Substitutions in a nanobody against an antibiotic biosynthesis monooxygenase

The target is antibiotic biosynthesis monooxygenase from Epibacterium ulvae.

Target sequence: MVKEAAIISLFPVEEFFGELLTLIESMLDKTRTFEGCEQACLMRSDDPAEVVIFTLWSSAEAYQTYVDWRIESGGLLTVQGMIEQDIKIKSYQVVA

Starting nanobody, numbered sequentially along the chain: EVQLVESGGGLVQAGGSLRLSCVASGIDISDDALAWYRQPPGNERDWVATIFSDKTNYADSVKGRFTVSRDNAKNTLYLQMNSLEPEDTATYYCWDAFQGIWGQGTLVTVSS

Co-folded model of the target and the binder:
């Protein structure tokens, strides 16, 4: 089974940086327990300001099931007022 | 039985004002990330305003005219809308980001 990795980049409005981290941290509790989730890391950079989420999944199907659930629950709209650019999401097949 | 219920919508002339309320029941919305969205007739739902940790942000189209606030004692989110324009005609929804729930909406119609 080929594993799938996903990277989500969020570009916070400066005054909401800490608040965005708090919100994403609370959302990752469910992500980490989701079927097929092997890793979830919340990361930050301060210059330039960026919040990055790395997740590792047992398969692309496991990842897609999680994505469908997040969309259905309305979670993709959660951050809209705290970011200054569109969310960047990219997934990757793991090779090595 | 968690609910958000919007009220305060109605018909108003351009240049007028309205105050929308969103009352929460079954949950405590104190210190939650809260937002207002609106859906113009025949269009997608658009972000209007956010409040979290008493910090606020607004869509460019409403800056200077709309003010989001909350009253934690009343478990209520507010949207004060001033200098209303026909383009502000929409169903307005409140949203709690931590709970992942929407209200049922309240219709605002701004006539020219």

Every structure and outcome here comes from a prediction, and none from a laboratory measurement.

What does Asn57→Arg do in the nanobody's CDR2 loop?

Result: Predicted binding is essentially unchanged. Like asparagine, arginine packs against target Phe16 and hydrogen-bonds to the backbone of target Gly81. Its longer side chain also reaches target Val13, with no evident benefit. The starting nanobody remains the parent sequence, on which the next variant is built.

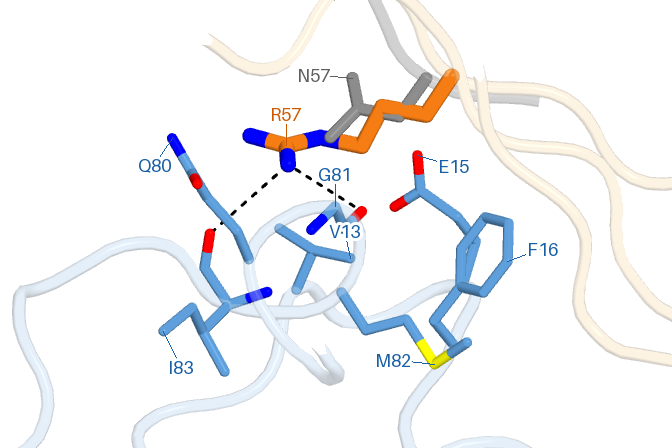
Asn57→Arg near target Val13, Phe16 and Gly81, with the old side chain gray, the new one orange and target residues blue. These views use one predicted model apiece and draw its polar contacts as dashes; the text follows the consensus of the predictions, so the two can differ.

How does Ala97→Val, in CDR3, compare with the parent sequence?

Result: The variant is predicted to bind far worse and is dropped. Alanine rests against Leu23 and Thr78 on the target's helices. With valine, the model cannot place the nanobody reliably, so there are no new contacts to explain the loss.

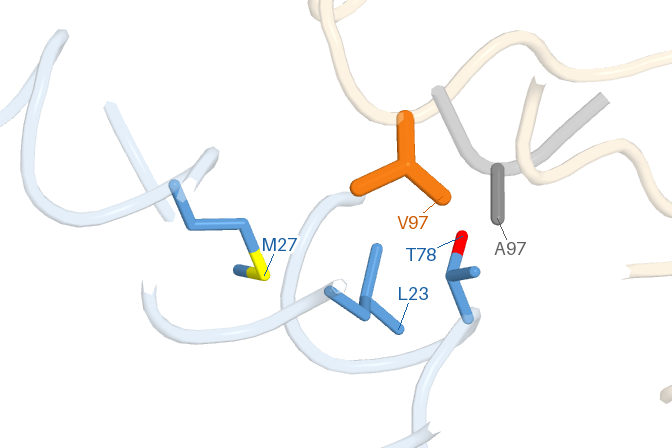
Ala97→Val beside target Leu23, Met27 and Thr78.

What follows from Lys55→Asn in CDR2?

Result: This substitution is computed to be strongly unfavorable, so lysine stays. Lysine forms a salt bridge with target Glu19, hydrogen-bonds to the target's Glu15 backbone and packs against its Phe16. The variant has no trustworthy bound structure, but a short, neutral asparagine cannot form a salt bridge and probably lacks the reach for the rest.

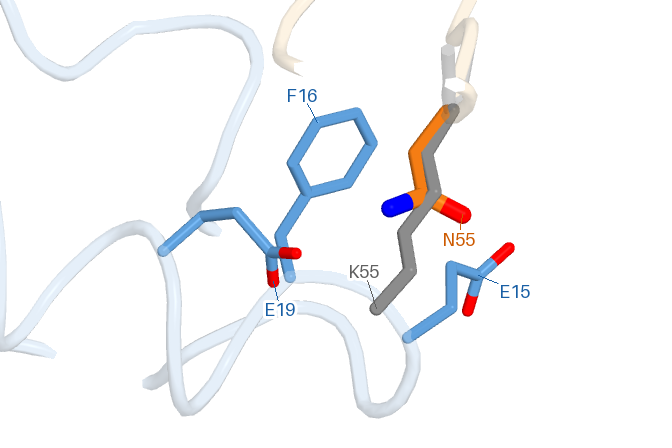
Lys55→Asn laid onto the parent's pose, with target Glu15, Phe16 and Glu19.

What happens when Thr50→Val and Asn57→Arg in CDR2 are combined with Ala97→Phe in CDR3?

Result: The combination is predicted to bind better and becomes the parent sequence. Threonine only grazed the target, whereas the nonpolar Val50 settles against target Phe16 and Gly81. Arg57 keeps the backbone hydrogen bond and adds target Val13, while Phe97 extends beyond target Leu23 and Thr78 to Met82. In the nanobody framework, Tyr37 gains a hydrogen bond to the target's Thr78 backbone, and Trp102 leaves target Leu77. Fuller nonpolar packing may be the reason, but this variant cannot assign credit to any one substitution.

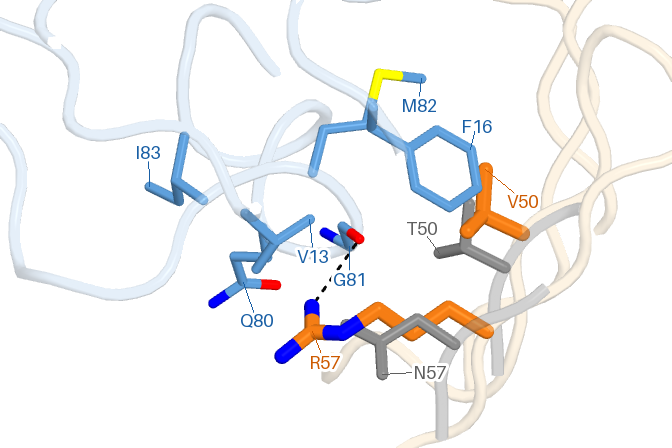
Asn57→Arg and Thr50→Val with target Val13, Phe16, Gly81 and Met82.

What is the effect of Arg57→Ser in CDR2?

Result: It is computed to be unfavorable, and arginine is retained. Serine preserves the contacts with target Phe16 and Gly81 but loses Val13, and several framework contacts shift. Arginine's reach may help in this background, although it offered nothing over asparagine in the starting nanobody.

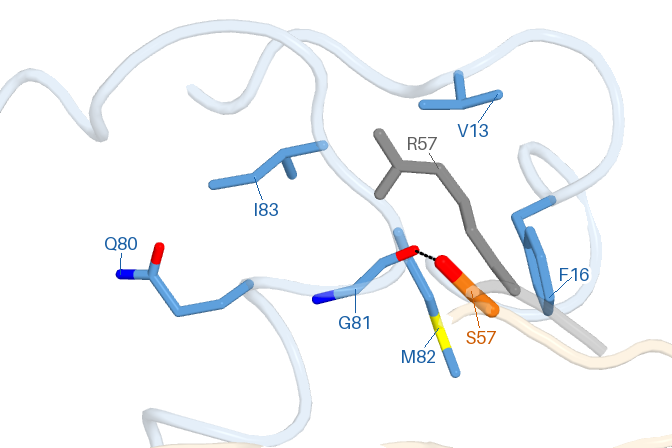
Arg57→Ser with target Val13, Phe16 and Gly81.

How does the nanobody respond to Phe52→Leu in CDR2?

Result: Predicted binding is much worse, so the parent sequence stands. The ring lay against target Glu19 and Met82. Leucine keeps Glu19 but trades Met82 for Phe16, and the nanobody's neighboring Ser53 loses its hydrogen bond to Glu19. The broad ring may hold the loop where its polar residues can meet that glutamate.

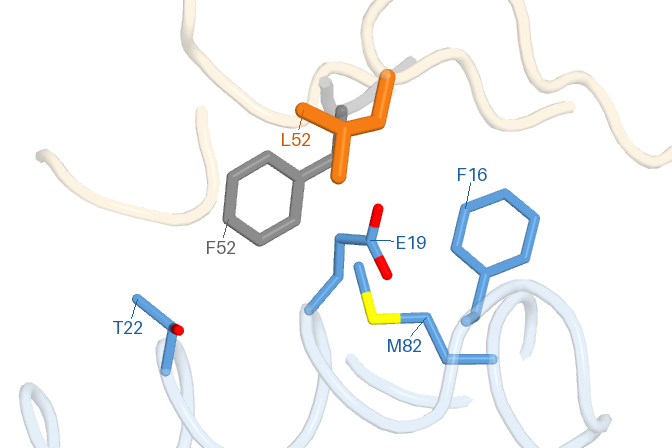
Phe52→Leu among target Phe16, Glu19, Thr22 and Met82.

What does Phe97→Val do in CDR3?

Result: The variant is predicted to bind worse and is set aside. Valine still touches target Leu23 and Thr78 but falls short of Met82, and the nanobody's Tyr37 loses its hold on Thr78. This suggests that the larger ring both fills a hydrophobic space and affects how the framework sits.

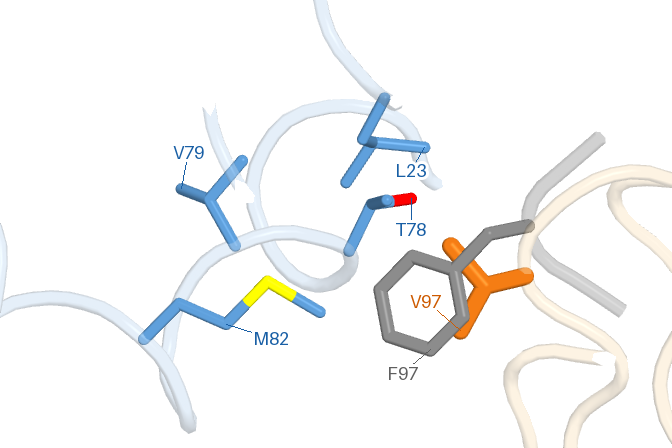
Phe97→Val with target Leu23, Thr78, Val79 and Met82.

How do Phe52→Leu and Lys55→Arg in CDR2 fare together with Phe98→Ile in CDR3?

Result: The set is computed to be highly unfavorable and is not kept. No dependable complex emerges. In the parent, Phe52 and Lys55 both engage target Glu19, while Phe98 lies along target Thr22, Leu23 and Ser26. Leu52 was already costly alone, so the effects of the other two cannot be read from this variant.

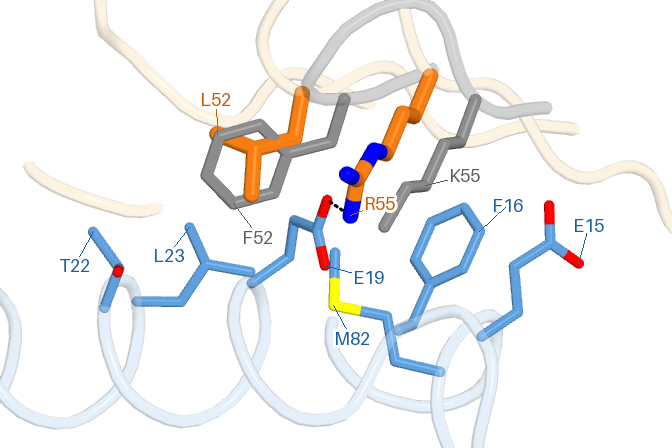
Lys55→Arg and Phe52→Leu near target Glu15, Phe16, Glu19 and Met82.

What comes of Val50→Pro in CDR2?

Result: Proline is predicted to bind better, and this variant becomes the parent sequence. Valine touched target Phe16 and Gly81, whereas proline touches Gly81 and Met82. The nanobody's Phe52 moves from target Met82 to Leu23, and its Phe97 gains target Val79. The compact, rigid proline may let both aromatic rings seat more snugly.

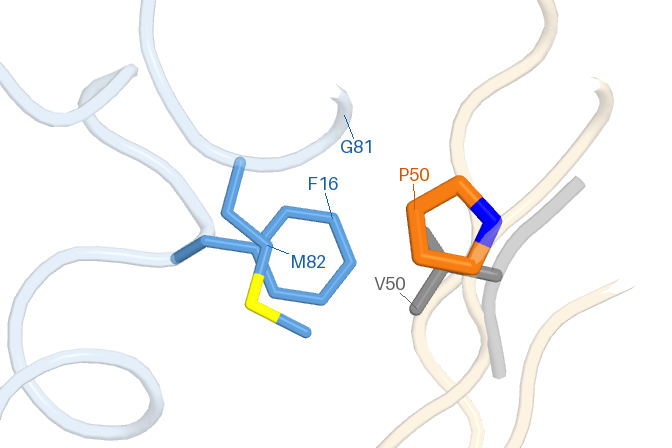
Val50→Pro with target Phe16, Gly81 and Met82.

Where does Phe52→Val, in CDR2, leave the design?

Result: The substitution is computed to be unfavorable, so phenylalanine remains. The ring spans Glu19, Thr22 and Leu23 along a target helix. Valine keeps Glu19 but exchanges the other two for Phe16 and Met82. As with leucine, the nanobody's Ser53 loses its hydrogen bond, which again suggests that a nonpolar side chain is not enough without the ring's shape.

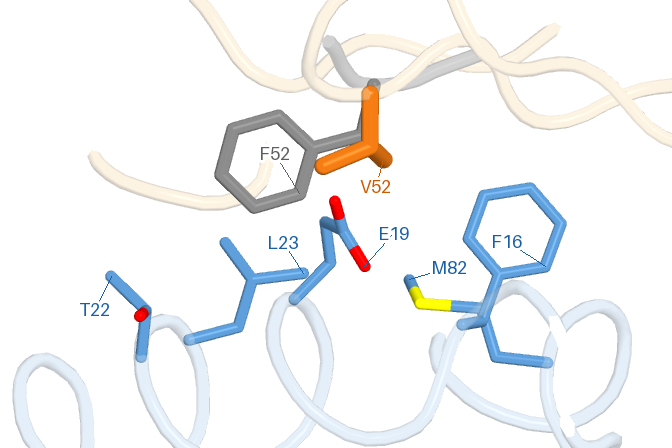
Phe52→Val with target Phe16, Glu19, Thr22, Leu23 and Met82.

What does Arg57→His do in CDR2?

Result: The variant is predicted to bind far worse and is discarded. Arginine now hydrogen-bonds to the backbone at both Gly81 and Ile83 of the target, and packs on Val13 and Phe16. Histidine retains only the Phe16 contact. Asparagine and serine both kept the Gly81 bond, so its loss may explain why histidine costs so much.

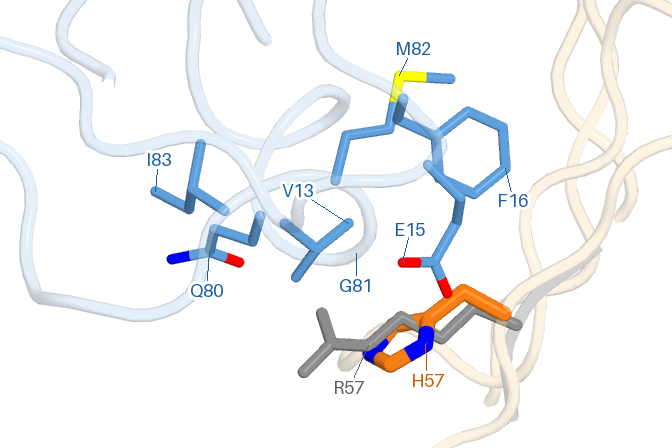
Arg57→His with target Val13, Phe16, Gly81 and Ile83.

What happens with Phe97→Ala, which restores the starting CDR3 residue?

Result: The reversion is computed to be very unfavorable and is not adopted. Alanine touches target Leu23 and Thr78 but cannot reach Val79. Elsewhere in the nanobody, Tyr37 stops packing on target Thr78, Pro50 leaves Met82 and Phe52 leaves Leu23. This single change shows that Phe97 matters in the current parent, probably by supporting the packing around it.

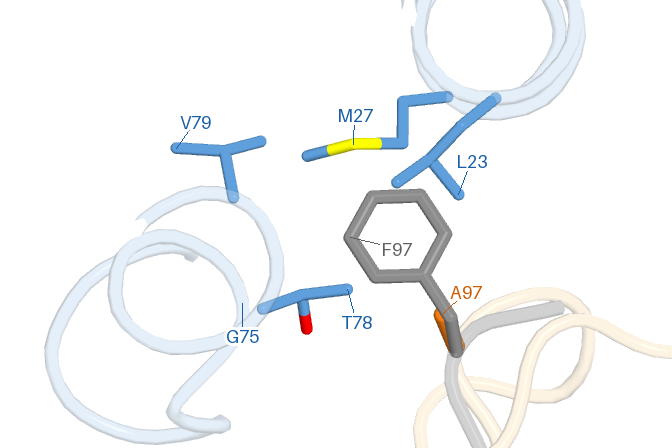
Phe97→Ala with target Leu23, Met27, Thr78 and Val79.

What is the joint effect of Phe52→Arg and Lys55→Arg in CDR2 and Phe97→Leu in CDR3?

Result: Predicted binding falls sharply, and the parent sequence is unchanged. The model settles on no convincing arrangement of the two proteins. The variant removes both rings that contact target Leu23 and alters the salt-bridge partner of target Glu19. Any of these could hurt, and their shares are unknown.

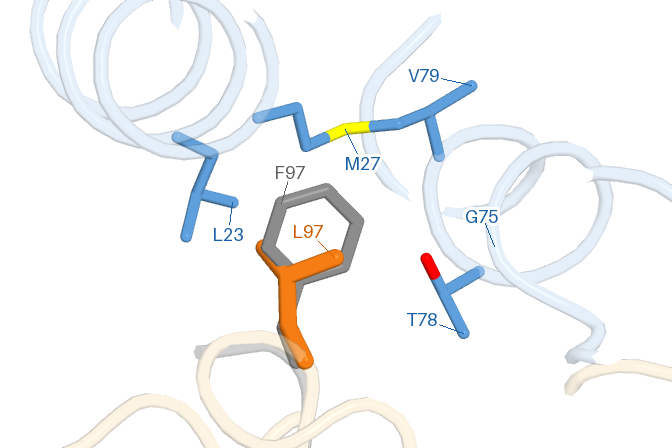
Phe97→Leu laid onto the parent's pose, with target Leu23, Thr78 and Val79.

How do Phe52→Asn and Ser53→Ala in CDR2 perform alongside Gly100→Asn in CDR3?

Result: Together they are predicted to bind much worse, and none is carried forward. Asn52 gains a hydrogen bond to target Glu19 but gives up Thr22 and Leu23. Ala53 lacks the hydroxyl that bonded to Glu19 and makes no lasting contact. Asn100, like glycine, merely brushes the target. The lost ring fits the earlier pattern, though it is not isolated here.

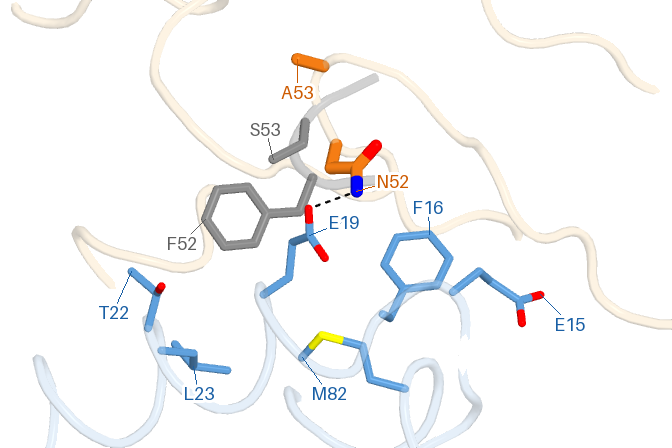
Phe52→Asn and Ser53→Ala with target Phe16, Glu19, Thr22 and Leu23.

What does Lys55→Arg do by itself in CDR2?

Result: It is computed to be strongly unfavorable, and lysine is kept. Arginine preserves the salt bridge with target Glu19 but loses the Glu15 backbone hydrogen bond and the packing on Phe16. The nanobody's Ser53 also lets go of Glu19. Charge alone seems insufficient, and lysine's slimmer tip probably fits where a broad guanidinium group does not.

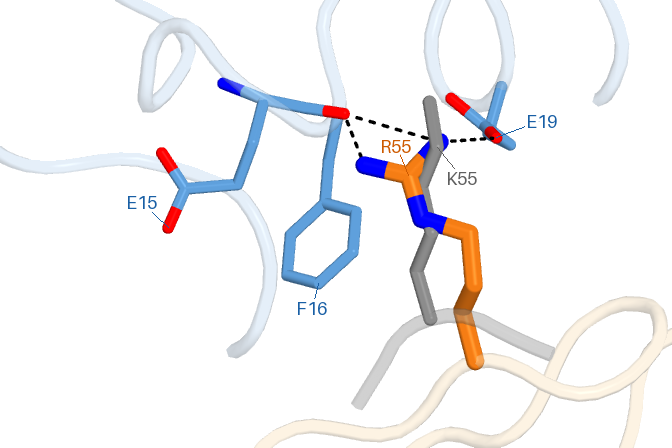
Lys55→Arg with target Glu15, Phe16 and Glu19.

What follows from Gly100→Glu in CDR3?

Result: This variant is predicted to bind better and takes over as the parent sequence. Glycine only skimmed target Ser73. Glutamate reaches out to form salt bridges with target Lys30 and Arg70, and no other contact is lost. Pairing a negative charge with this previously unused positive patch is the likely source of the gain.

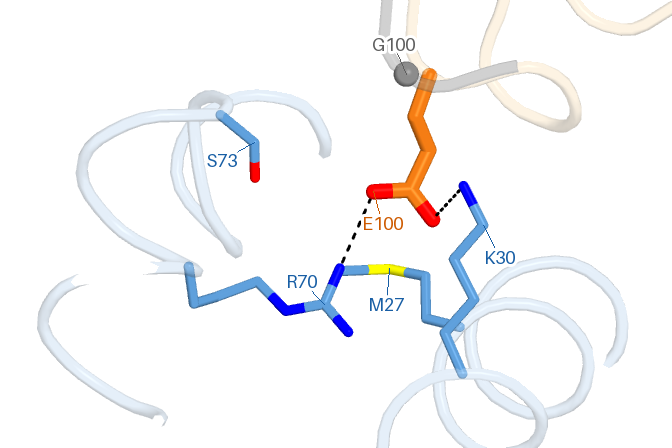
Gly100→Glu with target Lys30, Arg70 and Ser73.

How does Phe97→Ser in CDR3 compare?

Result: The substitution is computed to be highly unfavorable, so Phe97 stays. Phenylalanine contacts target Leu23, Thr78, Val79 and Met82, while serine keeps only Leu23. The nanobody's Ser53 also loses its bond to target Glu19. A small polar side chain presumably leaves this hydrophobic space underfilled.

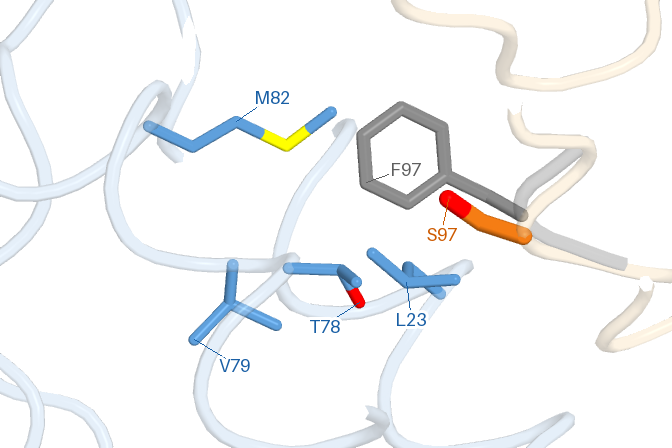
Phe97→Ser with target Leu23, Thr78, Val79 and Met82.

The best design overall carries Thr50→Pro, Asn57→Arg, Ala97→Phe and Gly100→Glu. It is predicted to bind far better than the starting nanobody, and its modelled interface is confident.

Final sequence: EVQLVESGGGLVQAGGSLRLSCVASGIDISDDALAWYRQPPGNERDWVAPIFSDKTRYADSVKGRFTVSRDNAKNTLYLQMNSLEPEDTATYYCWDFFQEIWGQGTLVTVSS

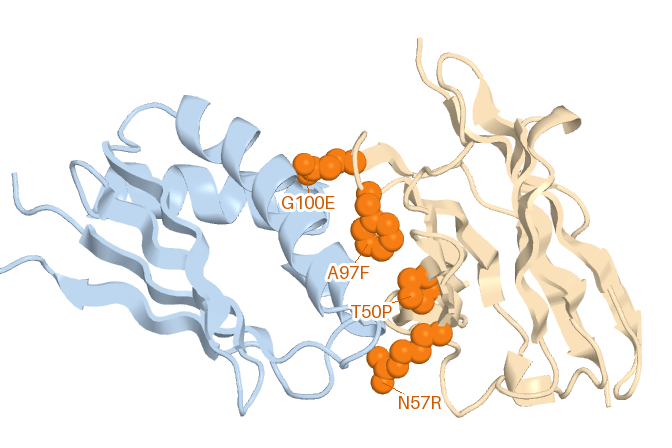
The whole final complex, with the target pale blue, the nanobody pale orange and the side chains that differ from the start as orange spheres.

Against this target, the predictions favor a nonpolar center with well-fitted polar contacts around it. The center needs large aromatic side chains: nanobody Phe97 against target Leu23, Thr78, Val79 and Met82, and nanobody Phe52 along target Glu19, Thr22 and Leu23. A compact proline at nanobody position 50 suits target Gly81 and Met82. The nanobody's Phe98 and its framework Tyr37, Trp47 and Trp102 add packing, as does Trp95, but none was tested alone.

Around that center, the predictions favor nanobody Lys55 facing target Glu19, supported by the hydroxyl of Ser53. They also favor a side chain at position 57, such as arginine, that bonds to the target's Gly81 backbone, and glutamate at position 100 facing target Lys30 and Arg70. They argue against smaller replacements for the rings at 52 and 97, against histidine or serine at 57, and against exchanging Lys55 for asparagine or even the similarly charged arginine.